# Fitting a nanobody to a Leeia esterase

The site on this esterase from Leeia posed a mixed chemical problem. Greasy side chains lay among histidines, charged groups and glycine-rich loops, so a binder had to cover hydrophobic surface without stranding polar atoms that had been content in water.

The target sequence, possibly one domain of the enzyme: MMMAANRLFIFLHGVGDSAAGMRGFANHFAAQFPDVAIEVPDGTLPMGPHGGRQWFPIQGVTEENRPSRVAEGLPAVVSLIKAAQAKYQVAAKDTVLIGFSQGTIMSLATVVAHPELVGAVIGFSGRFAELPSSISTETKIHLLHGEADPVMPVMLAKQAYAQLQSLGASVTLDTEPGVAHHIGAGLFQKAIGYLTV

The starting nanobody: QVQLVESGGGLVQAGGSLRLSCAASGFTFIYANMYWYRQAPGKEREWVAAITGSFGSTRYADSVKGRFTISRDNAKNTVYLQMNSLKPEDTAVYYCNVDVFRPGFTAEEYWGQGTQVTVSA

This is the structural model for those sequences.
Amino acid sequence: MMMAANRLFIFLHGVGDSAAGMRGFANHFAAQFPDVAIEVPDGTLPMGPHGGRQWFPIQGVTEENRPSRVAEGLPAVVSLIKAAQAKYQVAAKDTVLIGFSQGTIMSLATVVAHPELVGAVIGFSGRFAELPSSISTETKIHLLHGEADPVMPVMLAKQAYAQLQSLGASVTLDTEPGVAHHIGAGLFQKAIGYLTV
Amino acid sequence: QVQLVESGGGLVQAGGSLRLSCAASGFTFIYANMYWYRQAPGKEREWVAAITGSFGSTRYADSVKGRFTISRDNAKNTVYLQMNSLKPEDTAVYYCNVDVFRPGFTAEEYWGQGTQVTVSA
């Protein structure tokens, strides 16, 4: 008989990583929020013999085909979100997606395609596959990005922020100098702050 | 230009230890996922160990779990494979491998030339 959780955090790891690899990062959040349920799923697709996981195939991805690859991967991500919500009996408005890299791409695609499925996104080091034409004003979106990221250039986050603002979204953008394609300590603290109610 | 240069191979008796190094250059090391593979004579290349860039998480093939440890030194752009309790079946050419992510988020795979490890009975 478990105590009821007041919120649900779902962690979506980057390409080539796994639930096991993301769990240490998730535990830092769990330490700050003891009443929150934590879900750390594996990426829905395999990636080679090394046991790393992905959410959509990264090999051969282009600007032209990324939107369709993301769209094909999205139903499985939606299913794992709904399963976690049912498991912990947490409503959509109390569900937070916390993504890194490819996981952020999927988190953002989720809230565009399914505007009432979750209440918030904490998106580290990601991008939109395709900039959205509409977005729910109820969903809170926090973009956090390293200024020196050579994989996900920070201009992608700035473009995402500008587009979301133009649509009336609840959106923030935080950047950190000297941070590349990883989560800087300052950005982590910003994420904790946004999640502290 | 991406380069991966393995070193530290050699001849060792069963039960012994070796530490392999892979010096990387030509890409931003800290975000890259790094892998060790090996190929024994007459066999297919097989995966041995992995370490991710972002969180430094590690994974191992079942045949080496508990004996091998992968690690990275981001200041030196180097990944290591500490091999303990070596067995004759660990004899192989060991290869360093990387997925380099290009701006905009695409991937390219690179391989080193390999280093020979020979474990005598």

Residues were numbered sequentially along each chain, without an antibody numbering scheme. Every structure and every change in binding came from prediction, and none from measurement. Each candidate carried swaps in the nanobody and was compared with the incumbent, the best design up to that point.

## CDR2 and CDR1 along the glycine-rich loops

With R59->Y in CDR2, predicted affinity fell sharply. The arginine had hydrogen-bonded to the backbone of target G16 and to both backbone and side chain of target H50. Tyrosine kept only the packing against target G51, probably because a rigid ring with a hydroxyl could not reproduce arginine's spread of donors.

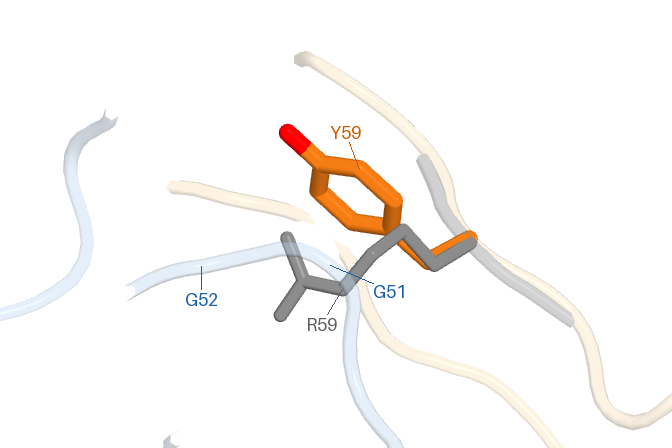
R59->Y near target G51 and G52, with the old binder laid onto the new pose; the old side chain is gray, the new one orange and the target's residues blue. Only one of the repeated predictions is pictured each time, with dashes for its possible hydrogen bonds; a bond that most other predictions lack is treated as absent in the text.

R59->E was expected to be a much weaker binder. Glutamate merely grazed target S18, A20 and H50, and arginine's hydrogen bonds were gone. A carboxylate cannot donate to backbone carbonyls, which may explain the loss.

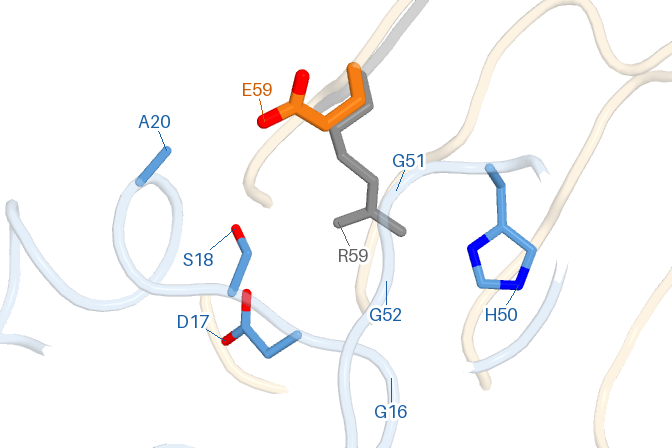
R59->E with target G16, D17, S18 and H50 among the residues drawn.

N33->R, in CDR1, sent computed binding far down. The asparagine had hydrogen-bonded to the backbone of target V15. No reliable pose emerged with arginine, so crowding by the longer, charged side chain was only a guess.

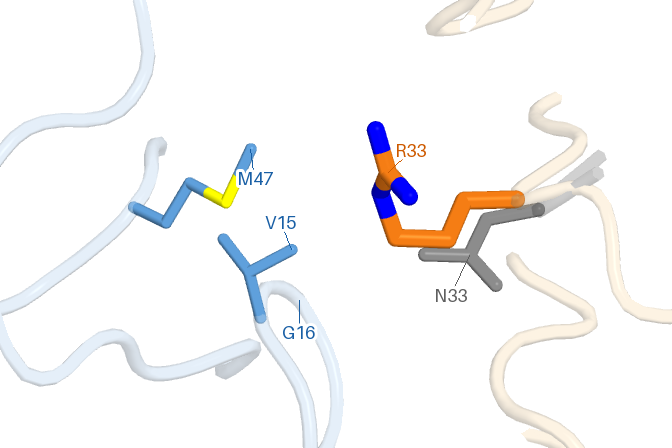
N33->R beside target V15, G16 and M47.

## CDR3 at the hydrophobic pocket

F105->L was predicted to strengthen binding, and it became the incumbent. Phenylalanine had packed against target V15, I58, Q102, I105, V151 and M152. Leucine retained I58, Q102 and M152, along with the backbone hydrogen bonds to target R66 and V151. Elsewhere, binder D99 gained a hydrogen bond to target Q59, and binder P103 met target P153. The smaller side chain touched less but perhaps let the loop settle more comfortably.

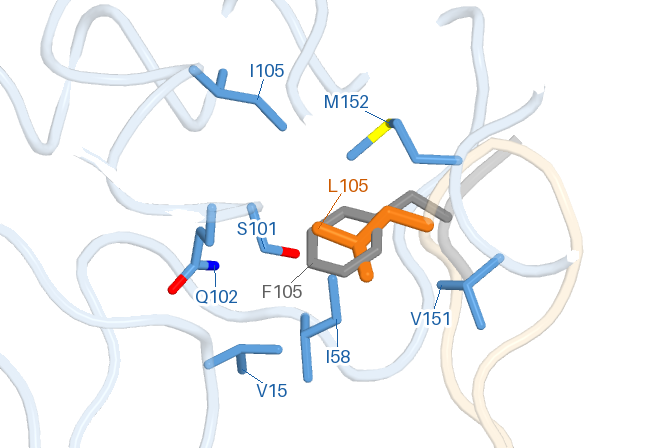
F105->L among target V15, I58, Q102, I105, V151 and M152.

Next door, T106->N lowered predicted affinity. Threonine had packed against target V61, and asparagine kept that contact while adding a hydrogen bond to the V61 backbone. The contacts did not explain the decline.

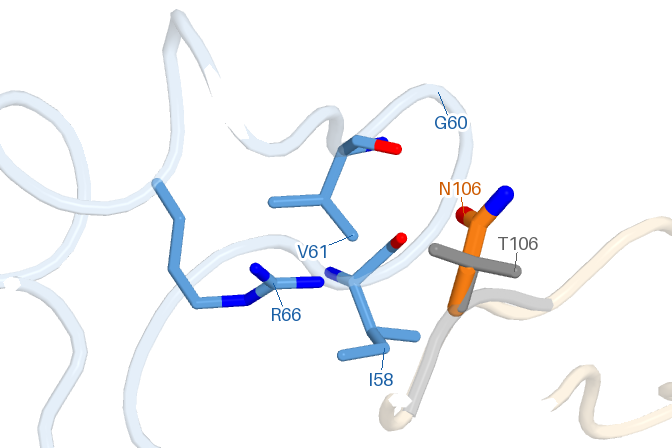
T106->N near target I58, G60, V61 and R66.

## CDR2 beside the aspartate, CDR3 beside the proline

S54->R was predicted to weaken binding greatly. Serine had hydrogen-bonded to target D17 and packed against target F100. Arginine kept only the packing, and binder T52 also lost touch with D17. Despite the opposite charges, no salt bridge appeared, suggesting that the position suited a shorter polar group.

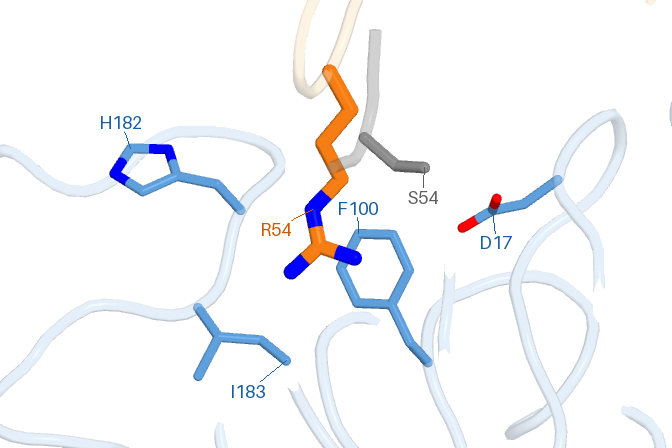
S54->R with target D17, F100, H182 and I183.

P103->V left computed binding essentially unchanged, and the incumbent stayed. Valine lay against target P153 as proline had, although the bond from binder D99 to target Q59 disappeared. Either compact hydrophobic residue seemed adequate here.

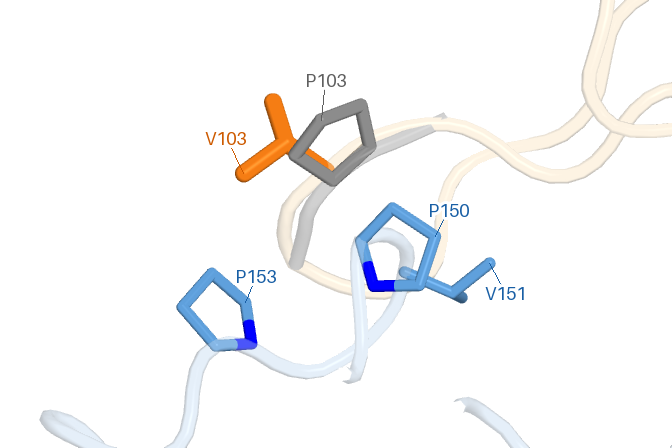
P103->V beside target P150, V151 and P153.

## The aromatic contacts and their neighbours

N33->K + F55->L was expected to be a far weaker binder. In the incumbent, N33 bonded to the backbone of target V15, and F55 rested on target M22 and F25. The candidate had no trustworthy pose, and neither swap could be blamed alone, though the result echoed the earlier long, positive side chain at position 33.

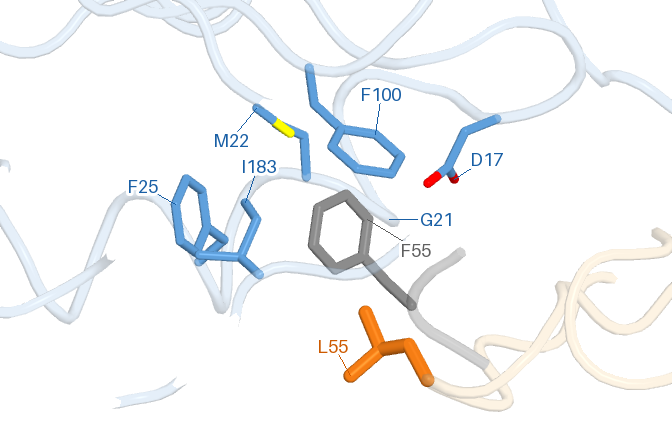
F55->L near target M22, F25, F100 and I183, with the variant laid onto the earlier design's pose.

Predicted affinity dropped steeply with F101->I + P103->F. Binder F101 had spanned target V15 and V151, whereas isoleucine reached only V151. The new F103 still met target P153. However, binder G104 lost its backbone bond to target R127, and binder L105 lost those to target R66 and V151. Together, the swaps apparently unseated the tip of CDR3.

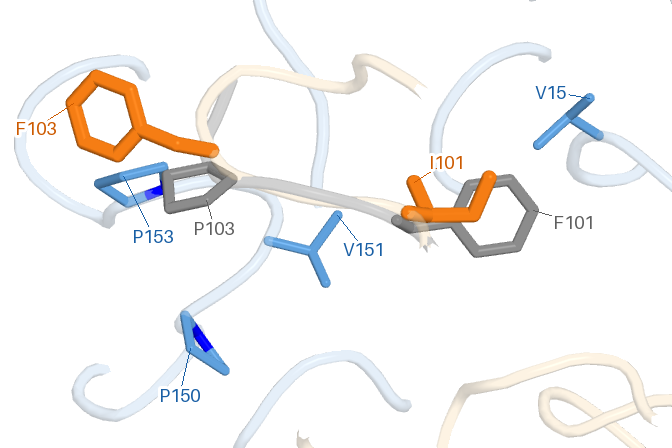
F101->I + P103->F with target V15, P150, V151 and P153.

## Around the target's H50 loop

R59->Y, now tried on the incumbent carrying L105, drove computed binding far down. Tyrosine found a hydrogen bond to target S18 but gave up arginine's bond to the target H50 backbone and its packing on G51. Binder Y37 also left target P49. The new bond appeared to be poor compensation for loosening this loop.

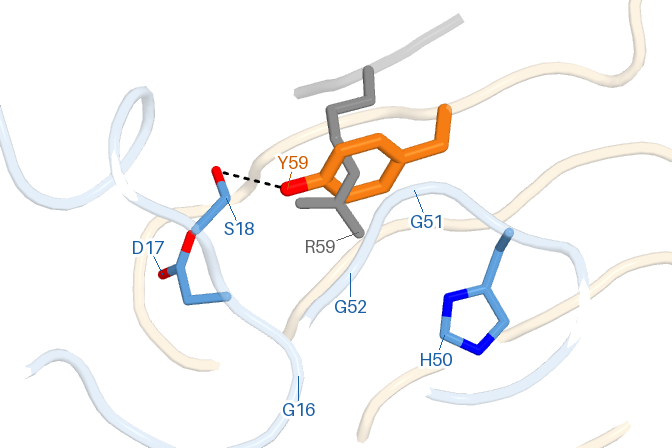
R59->Y with target S18, H50 and G51 among the residues drawn.

Y35->K + D99->F was predicted to weaken binding severely. Y35 had both packed against and hydrogen-bonded to target H50, while lysine made no lasting contact. F99 traded the aspartate's bond to target Q59 for packing on target M47 and Q59. Framework residues Y37 and W47 came away from target P49, and binder R59 from target G51, although the pair of swaps left the cause uncertain.

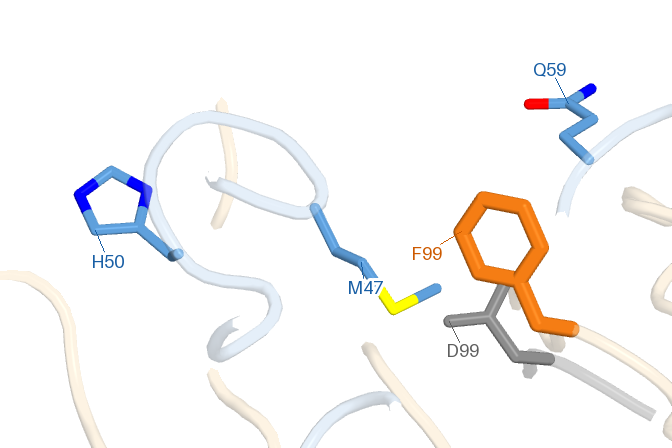
D99->F near target M47, H50 and Q59.

## The tip of CDR3

With R102->M + G104->L, predicted affinity fell. Binder position 102 only brushed target V151 with either residue. Leucine at 104 added packing on target E63, P153 and L156 and kept the backbone bonds to target R66 and V151, but lost glycine's bond to target R127. Binder P103 also left target P153. The turn may have preferred glycine's flexibility, though that swap was not tested alone.

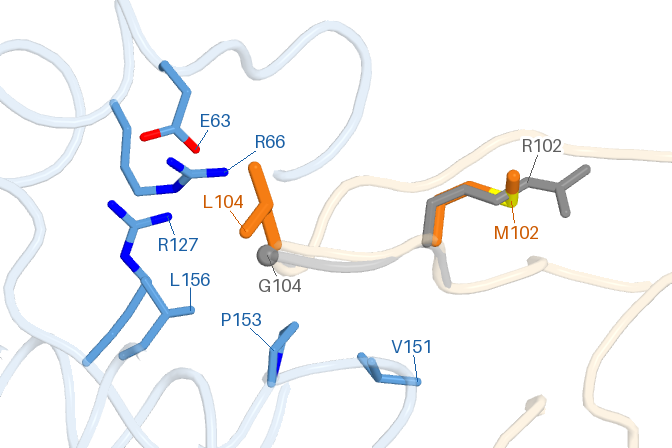
R102->M + G104->L with target E63, R66, R127, V151, P153 and L156.

## Along CDR1 and CDR2

Y35->L was expected to be a much weaker binder. Leucine lost tyrosine's packing and hydrogen bond with target H50 and found no stable partner. Binder Y37 and W47 left target P49, and binder R59 lost its bond to the H50 backbone. This single swap suggested that the tyrosine helped hold that whole target loop against the nanobody.

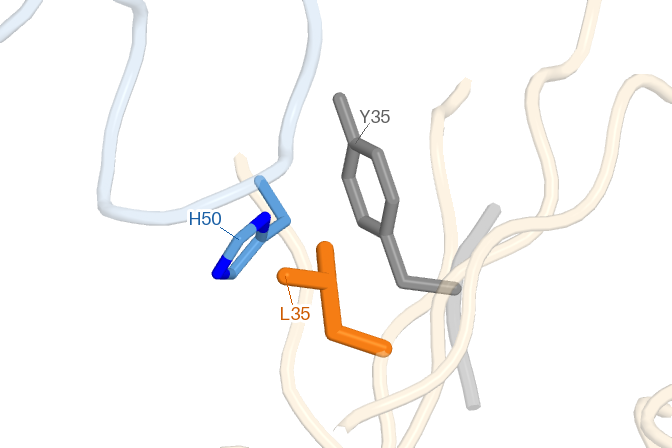
Y35->L beside target H50.

Computed binding went down with S54->G + E109->G. Serine's bond to target D17 and its packing on target F100 vanished, as did the glutamate's faint touch on target Q59. Neither glycine made steady contact. Serine's loss seemed the likelier cause, but the two effects were not separated.

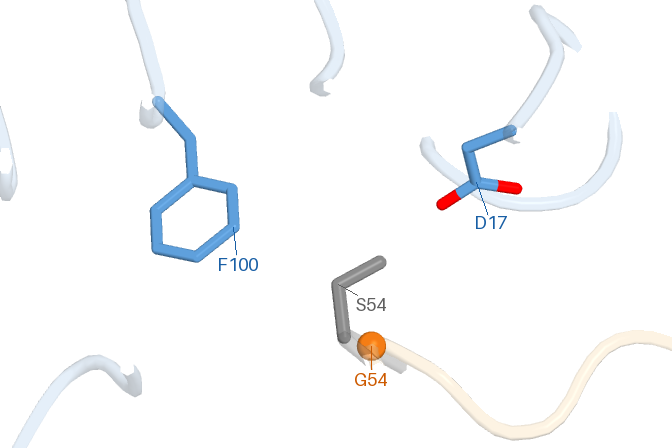
S54->G near target D17 and F100.

I30->S raised predicted affinity and joined L105 in the new incumbent. Neither residue at position 30 made steady contact with the target, and the only change noted was the loss of binder D99's bond to target Q59. The contacts offered no explanation for the gain.

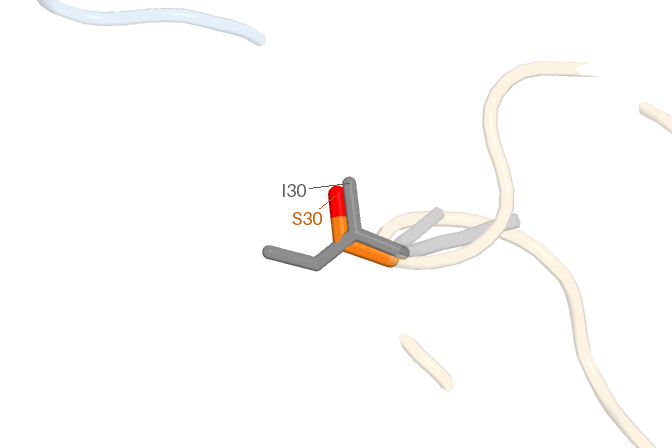
I30->S, with no target residue close enough to be drawn.

Y35->H + T52->D was predicted to weaken binding. Histidine still packed against target H50, as tyrosine had. Threonine had packed on target D17, but aspartate put a like charge beside it, and binder S54 and S57 both lost their bonds to D17. Repulsion was a plausible cause, though the histidine might have contributed.

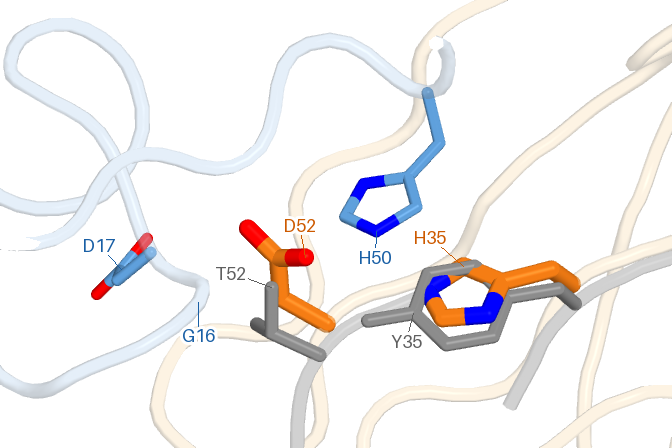
Y35->H + T52->D with target G16, D17 and H50.

For F55->I, computed binding went down a long way. Phenylalanine had lain on target M22 and F25, whereas isoleucine sat against target D17 and G21. The bonds from binder N33 to target V15 and from binder S54 to target D17 also broke. A branched aliphatic side chain seemed to lack the ring's reach into that hydrophobic patch.

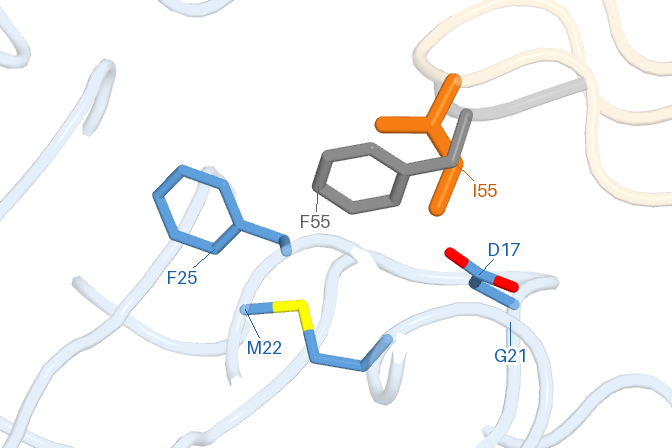
F55->I among target D17, G21, M22 and F25.

F29->V + T52->V was expected to be a stronger binder and took over as incumbent. Position 29 made no steady target contact before or after, and V52 packed on target D17 as the similarly shaped threonine had. Binder S54 left target D17 and F100 to bond with the backbone of target H181 and pack on H182, while binder F55 gained target I183. CDR2 may have found a better seat, but neither swap could claim the credit alone.

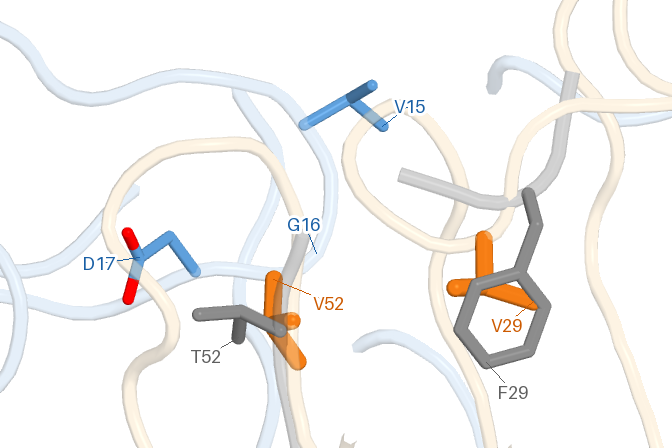
F29->V + T52->V with target V15, G16 and D17.

## The interface as a whole

That candidate was the overall best, carrying F29->V + I30->S + T52->V + F105->L. It had a confidently modelled interface and was expected to be a far stronger binder than the starting nanobody.

Its sequence: QVQLVESGGGLVQAGGSLRLSCAASGFTVSYANMYWYRQAPGKEREWVAAIVGSFGSTRYADSVKGRFTISRDNAKNTVYLQMNSLKPEDTAVYYCNVDVFRPGLTAEEYWGQGTQVTVSA

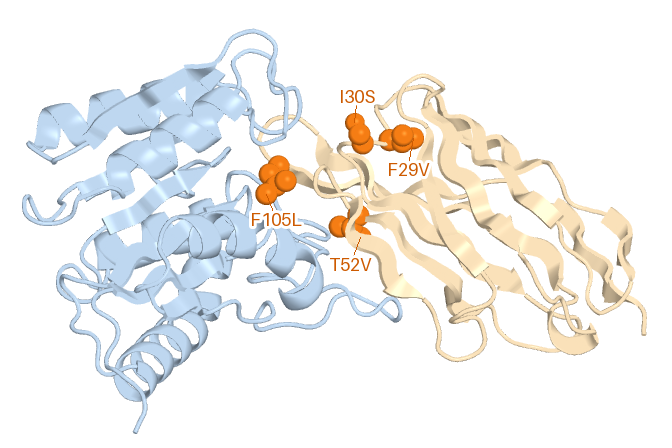
The final complex, with the target pale blue, the binder pale orange and the side chains that differ from the start as orange spheres.

Along the target's glycine-rich loops, the predictions favored binder R59 as a donor to G16 and H50, and the small amide of N33 at the V15 backbone. They favored the polar ring of Y35 against target H50, with binder Y37 and W47 on target P49. In CDR2, they favored a compact, uncharged residue at 52 and serine at 54, with S57 bonding to target D17. Position 55 wanted an aromatic ring against target M22, F25, F100 and I183.

In CDR3, the favored arrangement had leucine at 105 in the pocket, threonine at 106, and the backbone of G104 and L105 bonded to target R66, R127 and V151. Binder F101 lay across target V15 and V151, and either proline or valine served at 103.

The predictions argued against long positive side chains at binder positions 33 and 54, aliphatic replacements at 35 and 55, and tyrosine or glutamate at 59. Less firmly, since those swaps came in pairs, they discouraged an acid beside target D17 and extra bulk at the CDR3 tip.